# Designing an antibody against an aminopeptidase P family protein

An arginine on a helix of this aminopeptidase P family protein sits between the antibody's heavy and light chains, with more arginines nearby. Every structure and outcome here is a computed prediction, with no affinity measurement behind it.

Target sequence, possibly a single domain: MTAINLDRVARSKRQINRALAAAGLAVEIQNNRDGYSYFTGLGGSLHGHQIGDSVYVCYLSSYTVGEWVAAAQIAIGEGVRL

Starting antibody Fv: VH: EVQLQQSGPELVKPGASVKISCKASGYDFISSIMNWVKQSPEKSLEWIGEMLPDLNIITYNQNFKAKATLTVDQSSSTAYMQLKSLTSEDSAVYYCAREDISDDYDSLDALDVWGTGTTVTVSS VL: DIQMTQSPASLSASVGATVTITCRTSENTNYPLAWYQQRQGKSPQLLVYANSKLADGVPSRFSGSGSGTQYSLKINSLQSEDVARYYCQHLDHDVLTFGGGTQLEIK

Predicted complex (target, then binder):
């Protein structure tokens, strides 16, 4: 398979979530138009729970897809938010 | 002005393969997600999978992963779906359909333009 | 997995009536729902996206509503041209799922 183009500017949650799945990360992005995004767990006991800290950028397009993947990896290292 | 023109009807024998084309025009091909949908009388509409040309990511519905292969040719703005090992269960109308992702805000999460449809008939 | 139930499977109503088609999800997903119209022999066309936003060119007699687990498409002042099959569609994380469809007829 050809390489995934992670240096593209992010355009939608679906695009980001597909890249997260391709990277083997069991989270999905949630976006609130009020200037932040966050990740929630997929499946298991973490399903729907926020993982890590919120990311405070105005638009999905403020980051590349690869930067969102990196943000998700950081969030996973931080663990479940209460 | 946005159009998705699909290849014509196919009549094929069991065990054969077909390759359906979907030529996009009127928009920037990489600013959308190309989806494929099966319409059959008994199962209505079923999502087959999607191709994100911008990221070069393909995602399949698990039920179609062994049946369908999605590709694109960006230079001609054409999406392709190959169906292999055809049986009578594969007789259906197949659509390409796009989701526009050129907006900086929320995605549509919907298929805003549908192709013309390709009828595949697998003879018994 | 999220299951989607569309009802009724068919309905018949007079011109000028108000009809409602319902789509239910098995759990609250917070993902938006879309509605499509497919006239006989034609490709589906988007009617409603993001639960309630009308696609371009869709008459205002169509409206979408709902949240959580229950969503509705309402057609006020039913017209003969509204004879079609209607589908809801939901995105469940990484899978697009369609409702079973509703056939609308004029009686």
């Amino acid at each position: 398979m050809t390489a995934i183009n992670l240096d593209r500017v992010a355009r939608s949650k679906r695009q980001i979530n597909r890249a997260l799945a391709a990277a083997g990360l069991a989270v999905e992005i949630q976006n609130n138009r009020d200037g932040y995004s966050y990740f929630t767990g997929l499946g298991g006991s973490l399903h729907g729970h926020q993982i890590g800290d919120s990311v405070y950028v105005c638009y999905l397009s403020s980051y590349t897809v690869g930067e969102w993947v990196a943000a998700a990896q950081i969030a996973i290292g931080e663990g479940v938010r209460l | 002005e946005v159009q998705l023109q699909q290849s014509g009807p196919e009549l094929v024998k069991p065990g054969a393969s077909v390759k359906i084309s979907c030529k996009a025009s009127g928009y920037d091909f990489i600013s959308s997600i190309m989806n494929w949908v099966k319409q059959s009388p008994e199962k209505s509409l079923e999502w087959i999978g999607e191709m994100l040309p911008d990221l070069n990511i393909i995602t399949y519905n698990q039920n179609f992963k062994a049946k369908a292969t999605l590709t694109v040719d960006q230079s001609s703005s054409t999406a392709y779906m190959q169906l292999k090992s055809l049986t009578s269960e594969d007789s259906a109308v197949y659509y390409c359909a796009r989701e526009d992702i050129s907006d900086d805000y929320d995605s549509l999460d919907a298929l805003d333009v549908w192709g013309t449809g390709t009828t595949v008939t697998v003879s018994s | 997995d999220i299951q989607m139930t569309q009802s009724p499977a068919s309905l018949s109503a007079s011109v000028g009536a108000t009809v409602t088609i319902t789509c239910r999800t098995s759990e609250n997903t917070n993902y938006p729902l879309a509605w499509y119209q497919q006239r006989q022999g034609k490709s589906p066309q988007l009617l409603v996206y993001a639960n309630s936003k009308l696609a371009d060119g869709v008459p205002s007699r169509f409206s979408g509503s709902g949240s959580g687990t229950q969503y509705s498409l309402k057609i006020n002042s039913l017209q003969s041209e509204d004879v079609a099959r209607y589908y809801c569609q939901h995105l469940d994380h990484d899978v697009l799922t369609f409702g079973g469809g509703t056939q609308l007829e004029i009686k």

H: and L: mark the antibody's heavy and light chains, each numbered sequentially, and unprefixed residues belong to the target. That central arginine is Arg14. Each variant is built on and compared with the working design, the best so far.

## 1. H:Pro53→Asp/H:Asp54→Glu/H:Ser107→Val

Problem: In CDR-H2, H:Pro53 grazes Asn5, while H:Asp54 forms salt bridges with Arg8 and Arg11. In CDR-H3, H:Ser107 brushes Arg14. Would you expect these mutations to destabilise the complex?

Solution: Yes, it is predicted to be less stable, with no reliable binding position. Losing proline's rigidity or lengthening the acid may disturb CDR-H2, but the effects cannot be separated.

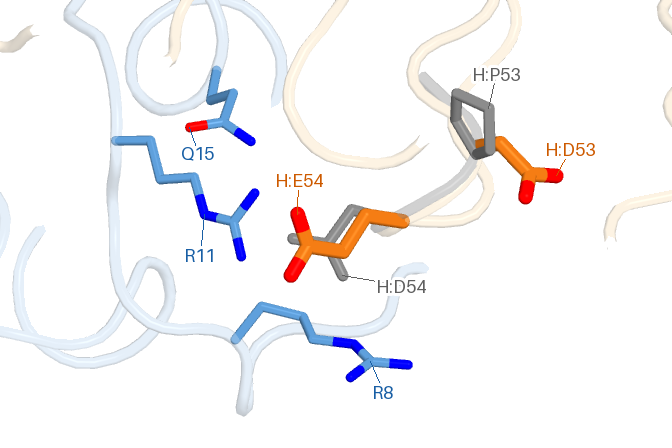
H:Asp54→Glu/H:Pro53→Asp near Arg8, Arg11 and Gln15, with old side chains gray, new ones orange and target residues blue. Only one of the repeated predictions is pictured each time, with dashes for its possible hydrogen bonds; the discussion ignores those that don't recur across predictions.

## 2. H:Tyr105→Phe

Problem: H:Tyr105 in CDR-H3 rests against Arg33 and Tyr59. Is removing its hydroxyl harmful or helpful?

Solution: Neither; the prediction is roughly neutral. Phenylalanine keeps only the Tyr59 contact, suggesting that the hydroxyl adds little. Tyrosine stays.

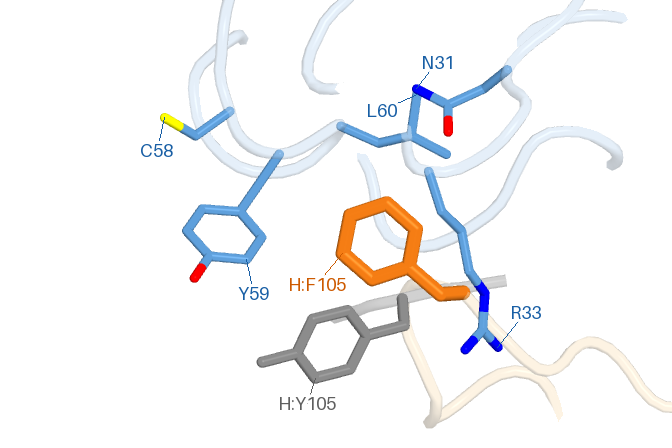
H:Tyr105→Phe near Arg33 and Tyr59.

## 3. H:Ser102→Glu

Problem: H:Ser102 in CDR-H3 just reaches Arg11. Does a glutamate variant bind more tightly than the working design?

Solution: No, predicted binding is essentially unchanged, so serine remains. The glutamate finds no lasting partner, and the H:Asp54 salt bridge to Arg11 disappears. Extra negative charge is evidently not enough by itself.

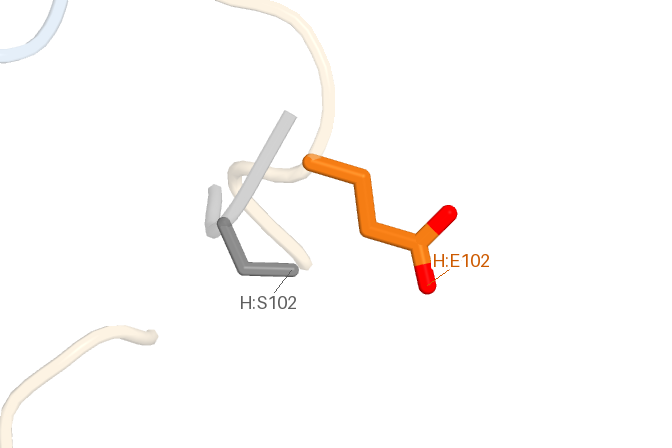
H:Ser102→Glu, with the old binder overlaid on the new pose.

## 4. H:Leu52→Arg/H:Asp54→Gly

Problem: H:Leu52 in CDR-H2 lies against Gln15 and Arg18, and H:Asp54 pairs with Arg8 and Arg11. Do these mutations push affinity up or down?

Solution: Down, sharply, in the prediction, and no dependable pose emerges. Adding a positive charge while deleting a negative one probably suits this arginine-rich surface poorly.

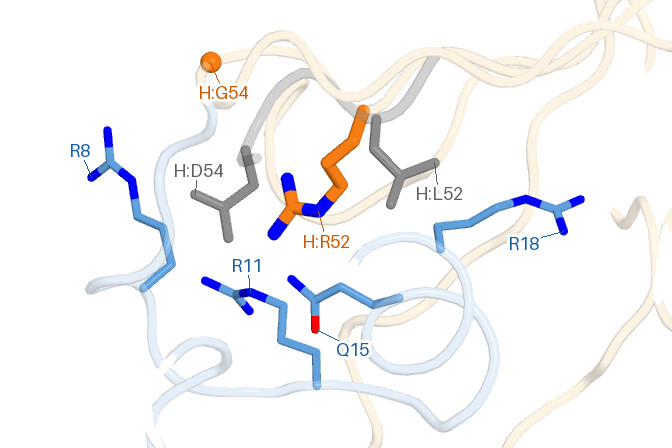
H:Leu52→Arg/H:Asp54→Gly overlaid on the earlier pose, near Arg8, Arg11, Gln15 and Arg18.

## 5. H:Leu55→Asn/H:Glu99→Gln

Problem: H:Leu55 in CDR-H2 nestles among Arg8, Gln15 and Val65, and H:Glu99 in CDR-H3 forms a salt bridge with Arg14. Is this variant a weaker or stronger partner?

Solution: Weaker, the model suggests, and its placement is uncertain. The amides remove both a hydrophobic side chain and a counter-charge for Arg14, and either loss could be responsible.

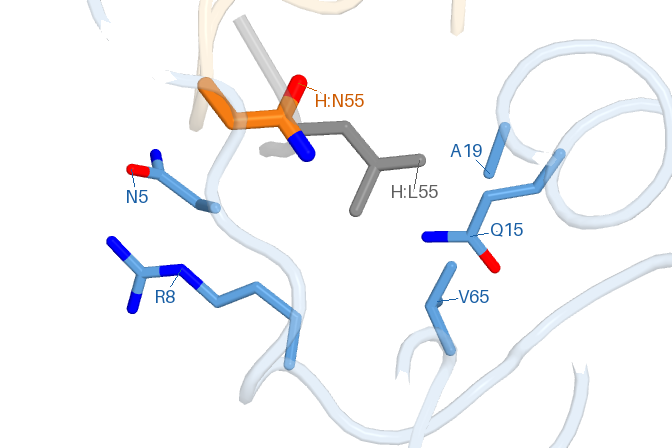
H:Leu55→Asn overlaid on the earlier pose, near Asn5, Arg8, Gln15 and Val65.

## 6. H:Ser102→Glu/H:Tyr105→Gly/L:Leu91→Tyr

Problem: H:Ser102 skims Arg11, H:Tyr105 leans on Arg33 and Tyr59, and L:Leu91 in CDR-L3 touches Arg14. Would you expect these mutations to destabilise the complex?

Solution: No, it is predicted to be more stable, and this becomes the working design. L:Tyr91 lies against Arg14 and hydrogen-bonds to it, while H:Glu102 and H:Gly105 make only glancing contacts. H:Asp103 gains a salt bridge to Arg11, and H:Asp104 gains a backbone hydrogen bond to Arg11 and contact with Tyr59. Glycine may let the loop settle, and aromatic rings suit arginine's flat charged group, but neither mutation is tested alone.

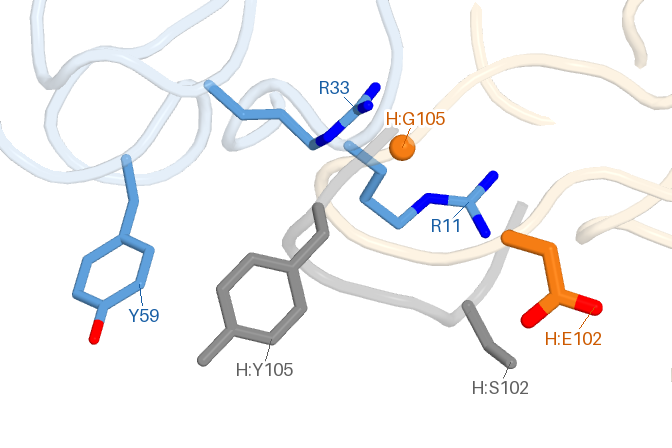
H:Tyr105→Gly/H:Ser102→Glu near Arg11, Arg33 and Tyr59.

## 7. H:Asp103→Asn

Problem: H:Asp103 in CDR-H3 now forms a salt bridge with Arg11. Is its neutral amide counterpart harmful or helpful?

Solution: Neither, by the prediction, and aspartate stays. Asparagine hydrogen-bonds to Arg11 instead, so the charge seems dispensable here.

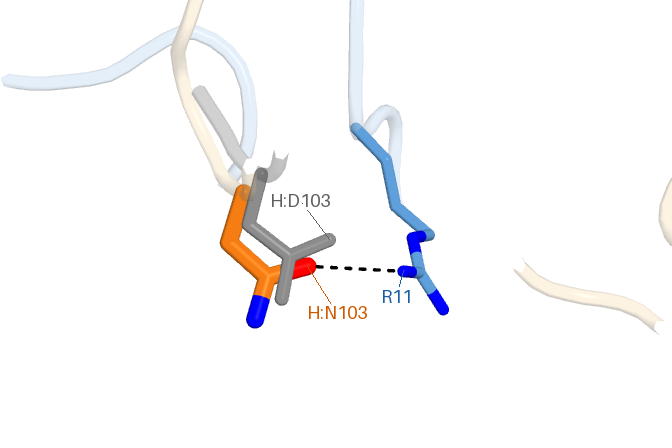
H:Asp103→Asn beside Arg11.

## 8. H:Ile30→Thr/H:Glu50→Asp

Problem: H:Ile30 in CDR-H1 grazes Arg11, and H:Glu50 in CDR-H2 forms salt bridges with Arg14 and Arg18. Does this variant bind more tightly?

Solution: No, predicted binding is weaker. H:Thr30 hydrogen-bonds to Arg8 and H:Asp50 keeps the salt bridges, but the pose shifts, and H:Asp54 and H:Leu55 lose their backbone hydrogen bonds to Asn5. The shorter acid may pull the antibody out of register, though the threonine could also contribute.

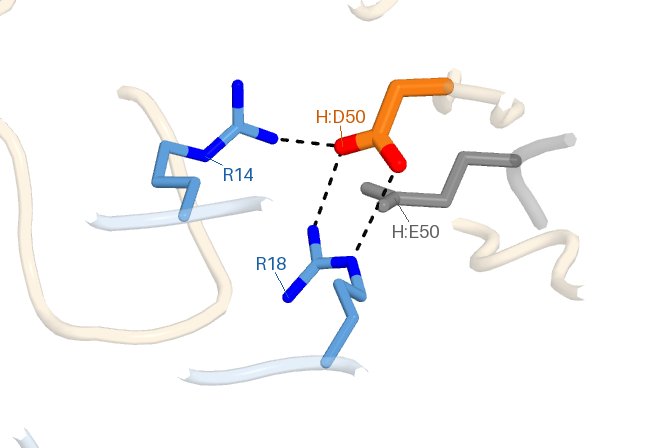
H:Glu50→Asp beside Arg14 and Arg18.

## 9. H:Ile30→Asp

Problem: H:Ile30 has only that faint contact with Arg11. Does aspartate push affinity up or down?

Solution: Neither direction, the model indicates, so isoleucine is kept. H:Asp30 hydrogen-bonds to Arg11 through its backbone, which suggests that the side chain matters little at this edge.

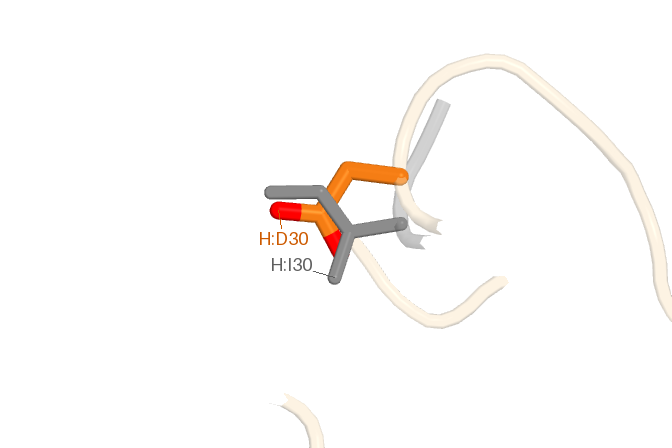
Close-up of H:Ile30→Asp.

## 10. H:Glu50→Arg/H:Thr59→Asp

Problem: H:Glu50 pairs with Arg14 and Arg18, while nearby H:Thr59 touches and hydrogen-bonds to Arg18. Is this variant a weaker or stronger partner?

Solution: Much weaker in the prediction, with no trustworthy pose. Arginine at H:50 would face the like charges of Arg14 and Arg18, a likely repulsion that the new aspartate apparently cannot offset.

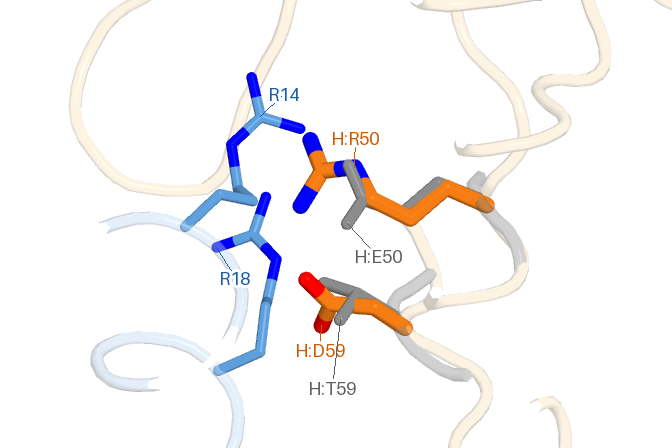
H:Glu50→Arg/H:Thr59→Asp overlaid on the earlier pose, near Arg14 and Arg18.

## 11. H:Asp54→Thr/H:Glu102→Gln

Problem: H:Asp54 forms a salt bridge with Arg8 and a backbone hydrogen bond with Asn5, while H:Glu102 brushes Arg11. Would you expect these mutations to destabilise the complex?

Solution: Yes, the predicted loss is large, and the antibody has no settled position. Serine and glutamate performed alike at H:102, so losing the acid beside Arg8 is the likelier cause.

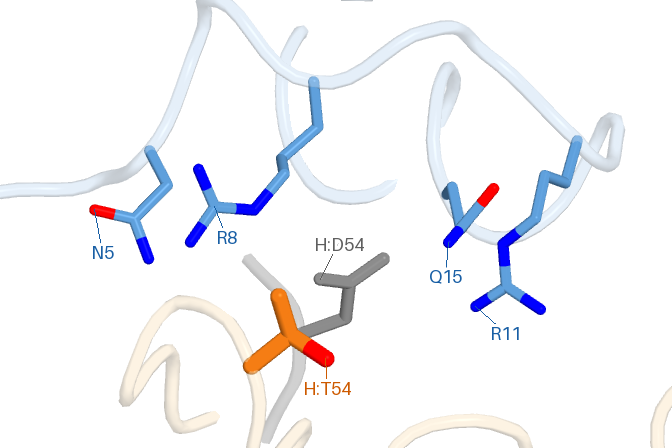
H:Asp54→Thr overlaid on the earlier pose, near Asn5, Arg8 and Arg11.

## 12. H:Ser107→Asp

Problem: H:Ser107 now touches and hydrogen-bonds to Arg14. Is aspartate harmful or helpful?

Solution: It is predicted to be helpful, and it joins the working design. H:Asp107 lies against Lys13 and Arg14 and hydrogen-bonds to the Arg14 backbone, while H:Asp106 switches its salt bridge from Lys13 to Arg33. A short carboxylate probably fits because it can accept a backbone hydrogen bond in positively charged surroundings.

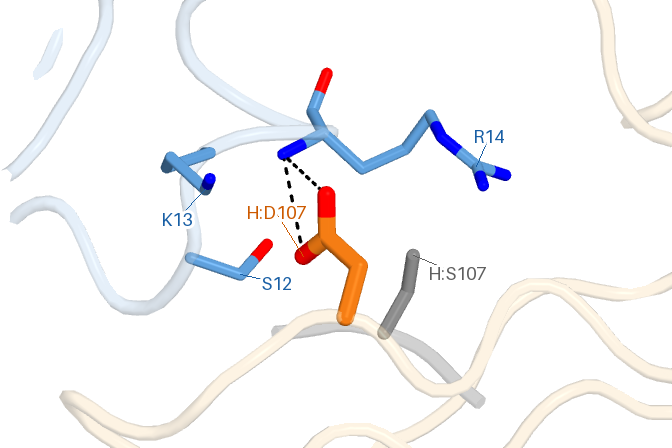
H:Ser107→Asp beside Ser12, Lys13 and Arg14.

## 13. H:Ile33→Gln/H:Leu52→Tyr/L:His93→Tyr

Problem: H:Ile33 in CDR-H1 presses on Arg14, and H:Leu52 on Gln15 and Arg18. L:His93 in CDR-L3 touches Leu42 and bonds to Arg18 through its backbone. Does this variant bind more tightly?

Solution: No, predicted binding is far weaker. Both tyrosines keep the old contacts, and L:Tyr93 adds Asn17 and Glu28. However, H:Gln33 hardly reaches Arg14, and the salt bridges from H:Glu50 to Arg14 and H:Asp54 to Arg8 vanish. Added contact at the rim seems unable to repay disruption at the centre.

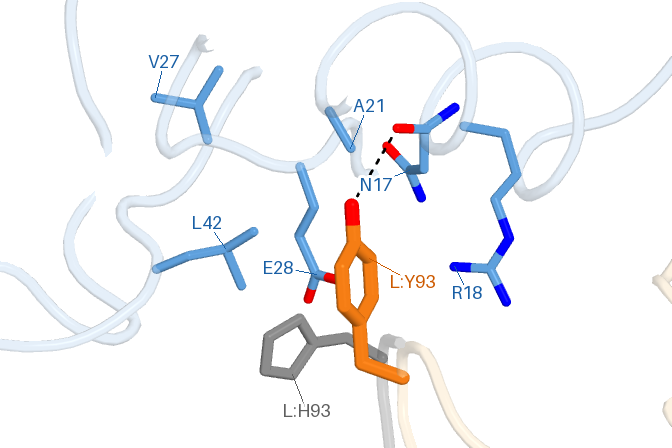
L:His93→Tyr near Asn17, Arg18, Glu28 and Leu42.

## 14. H:Asp106→Gln

Problem: H:Asp106 in CDR-H3 pairs with Arg33. Does glutamine push affinity up or down?

Solution: Neither direction in the prediction, and aspartate remains. Glutamine makes no steady target contact, so this salt bridge appears to be worth little, perhaps because water competes for both charges.

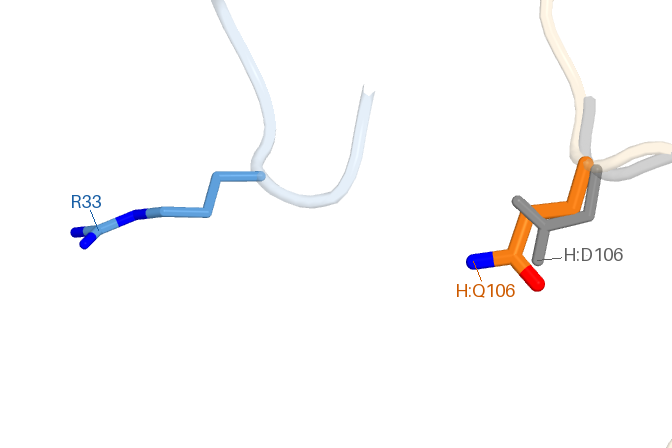
H:Asp106→Gln near Arg33.

## 15. H:Asp103→Asn/L:Tyr91→Phe

Problem: H:Asp103 touches Arg11 and forms a salt bridge with it. L:Tyr91 lies against Arg14 and hydrogen-bonds to Arg14 and Arg18. Is this variant a weaker or stronger partner?

Solution: Stronger, the model suggests, and both mutations enter the working design. H:Asn103 and L:Phe91 stay against their arginines without the polar bonds, while L:Asp94 gains a salt bridge and a backbone hydrogen bond to Arg18. Removing the hydroxyl may free Arg18 for this partner. H:Asp103→Asn was neutral alone, but in an earlier design, so the credit remains uncertain.

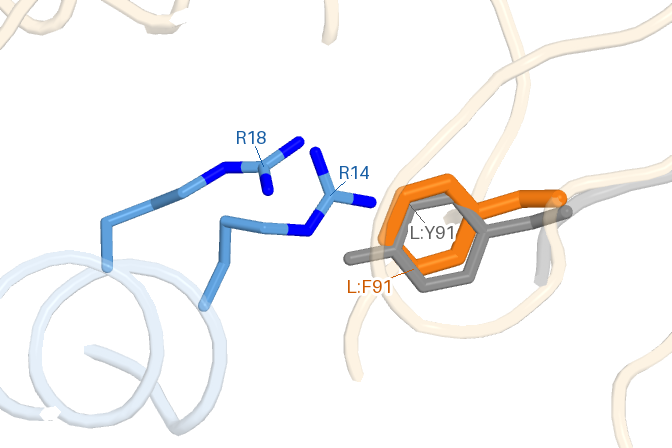
L:Tyr91→Phe beside Arg14 and Arg18.

## 16. H:Leu55→Lys/H:Asn103→Asp

Problem: H:Leu55 sits among Arg8, Gln15 and Val65, its backbone bonded to Asn5, and H:Asn103 touches Arg11. Would you expect these mutations to destabilise the complex?

Solution: Yes, severely, according to the prediction, which finds no convincing pose. Earlier working designs tolerated H:Asp103, so suspicion falls on lysine, which brings positive charge into a partly hydrophobic niche beside Arg8.

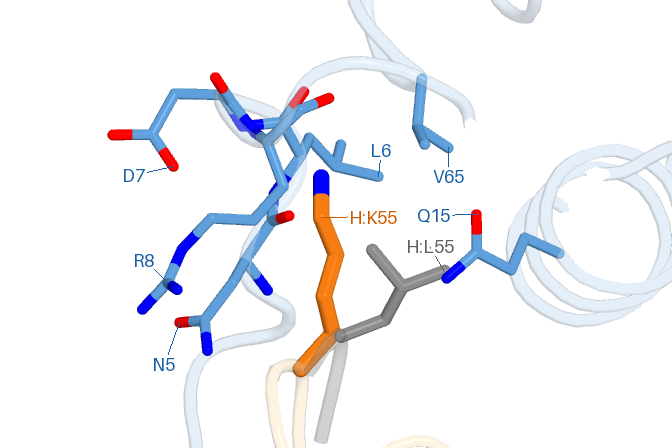
H:Leu55→Lys overlaid on the earlier pose, near Asn5, Arg8, Gln15 and Val65.

## 17. H:Ile57→Val/H:Ile101→Thr/H:Asp107→Phe

Problem: H:Ile57 in CDR-H2 contacts Ile4, Arg18 and Ala19, and H:Ile101 in CDR-H3 contacts Arg11 and Gln15. H:Asp107 bonds to the backbone of Lys13 and Arg14. Are these mutations harmful or helpful?

Solution: They are predicted to be very harmful, leaving the binding position unresolved. Phenylalanine cannot make aspartate's hydrogen bonds and may crowd the helix, while the smaller side chains may loosen the fit.

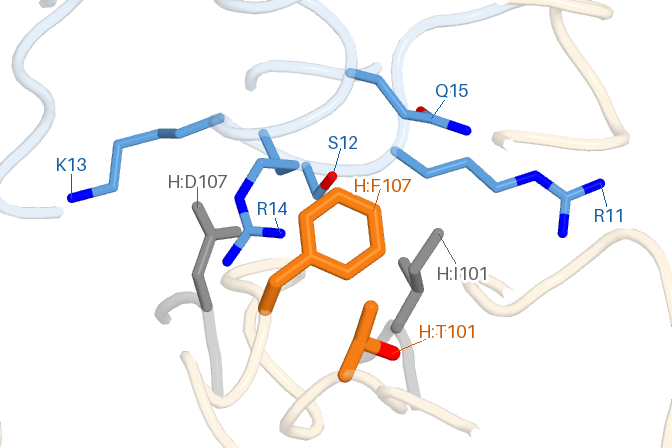
H:Asp107→Phe/H:Ile101→Thr overlaid on the earlier pose, near Arg11, Lys13, Arg14 and Gln15.

## 18. H:Leu52→Phe/H:Ile101→Val/L:Asp94→Ile

Problem: H:Leu52 meets Gln15 and Arg18, H:Ile101 meets Arg11 and Gln15, and L:Asp94 in CDR-L3 forms a salt bridge with Arg18. Does this variant bind more tightly?

Solution: No, predicted binding is much weaker. H:Phe52 additionally reaches Arg14, but H:Val101 loses Gln15, L:Ile94 cannot form the salt bridge, and H:Asp54 lets go of Arg8. These losses plausibly outweigh the larger ring's added contact.

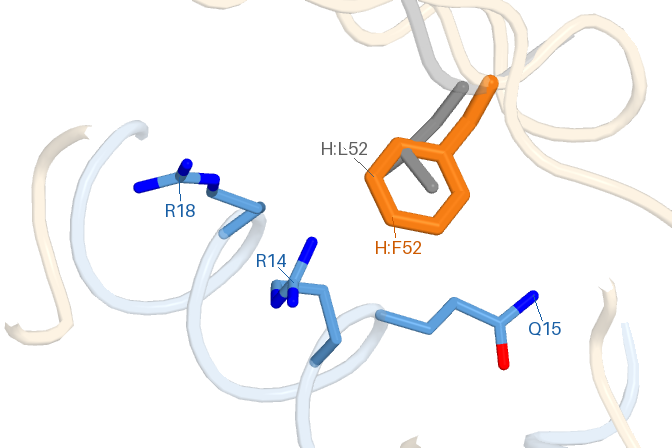
H:Leu52→Phe beside Arg14, Gln15 and Arg18.

## The resulting design

Variant 15 is the best overall, with a confidently modelled interface and far better predicted binding than the start. It carries H:Ser102→Glu/H:Asp103→Asn/H:Tyr105→Gly/H:Ser107→Asp/L:Leu91→Phe.

Final sequence: VH: EVQLQQSGPELVKPGASVKISCKASGYDFISSIMNWVKQSPEKSLEWIGEMLPDLNIITYNQNFKAKATLTVDQSSSTAYMQLKSLTSEDSAVYYCAREDIENDGDDLDALDVWGTGTTVTVSS VL: DIQMTQSPASLSASVGATVTITCRTSENTNYPLAWYQQRQGKSPQLLVYANSKLADGVPSRFSGSGSGTQYSLKINSLQSEDVARYYCQHFDHDVLTFGGGTQLEIK

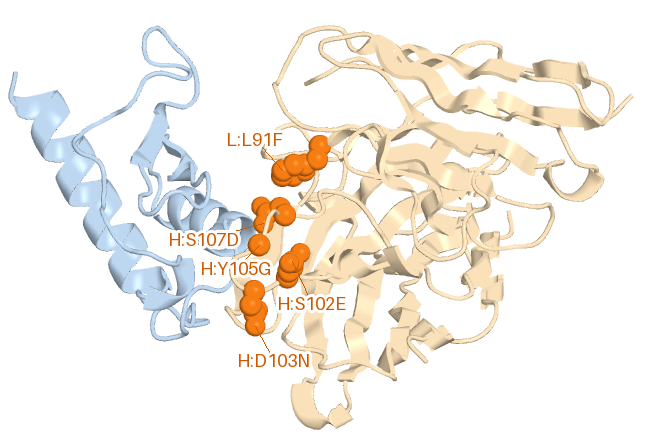
The whole final complex, with the target pale blue, the binder pale orange and side chains that differ from the start as orange spheres.

## What does this target want from a binder?

The predictions favor well-placed acids around the target's arginines: H:Glu50, H:Glu99 and H:Asp109 at Arg14, H:Glu50 and L:Asp94 at Arg18, and H:Asp54 at Arg8 and Arg11. Short acids also reach the target's backbone, with H:Asp107 at Lys13 and Arg14 and H:Asp104 at Leu60 and Ser61. Charge seems optional at H:30, H:102, H:103 and H:106.

Between the charges, they favor aliphatic side chains at H:Ile33, H:Leu52, H:Leu55, H:Ile57 and H:Ile101, with an aromatic ring at L:91 against Arg14 and, in the same design, glycine at H:105.

They argue against positive charge at H:50, H:52 or H:55, larger residues at H:52, polar replacements for the central hydrophobic residues, and changes to the acids at H:50 and H:54. These warnings all come from combined mutations, so each is an inference about its position.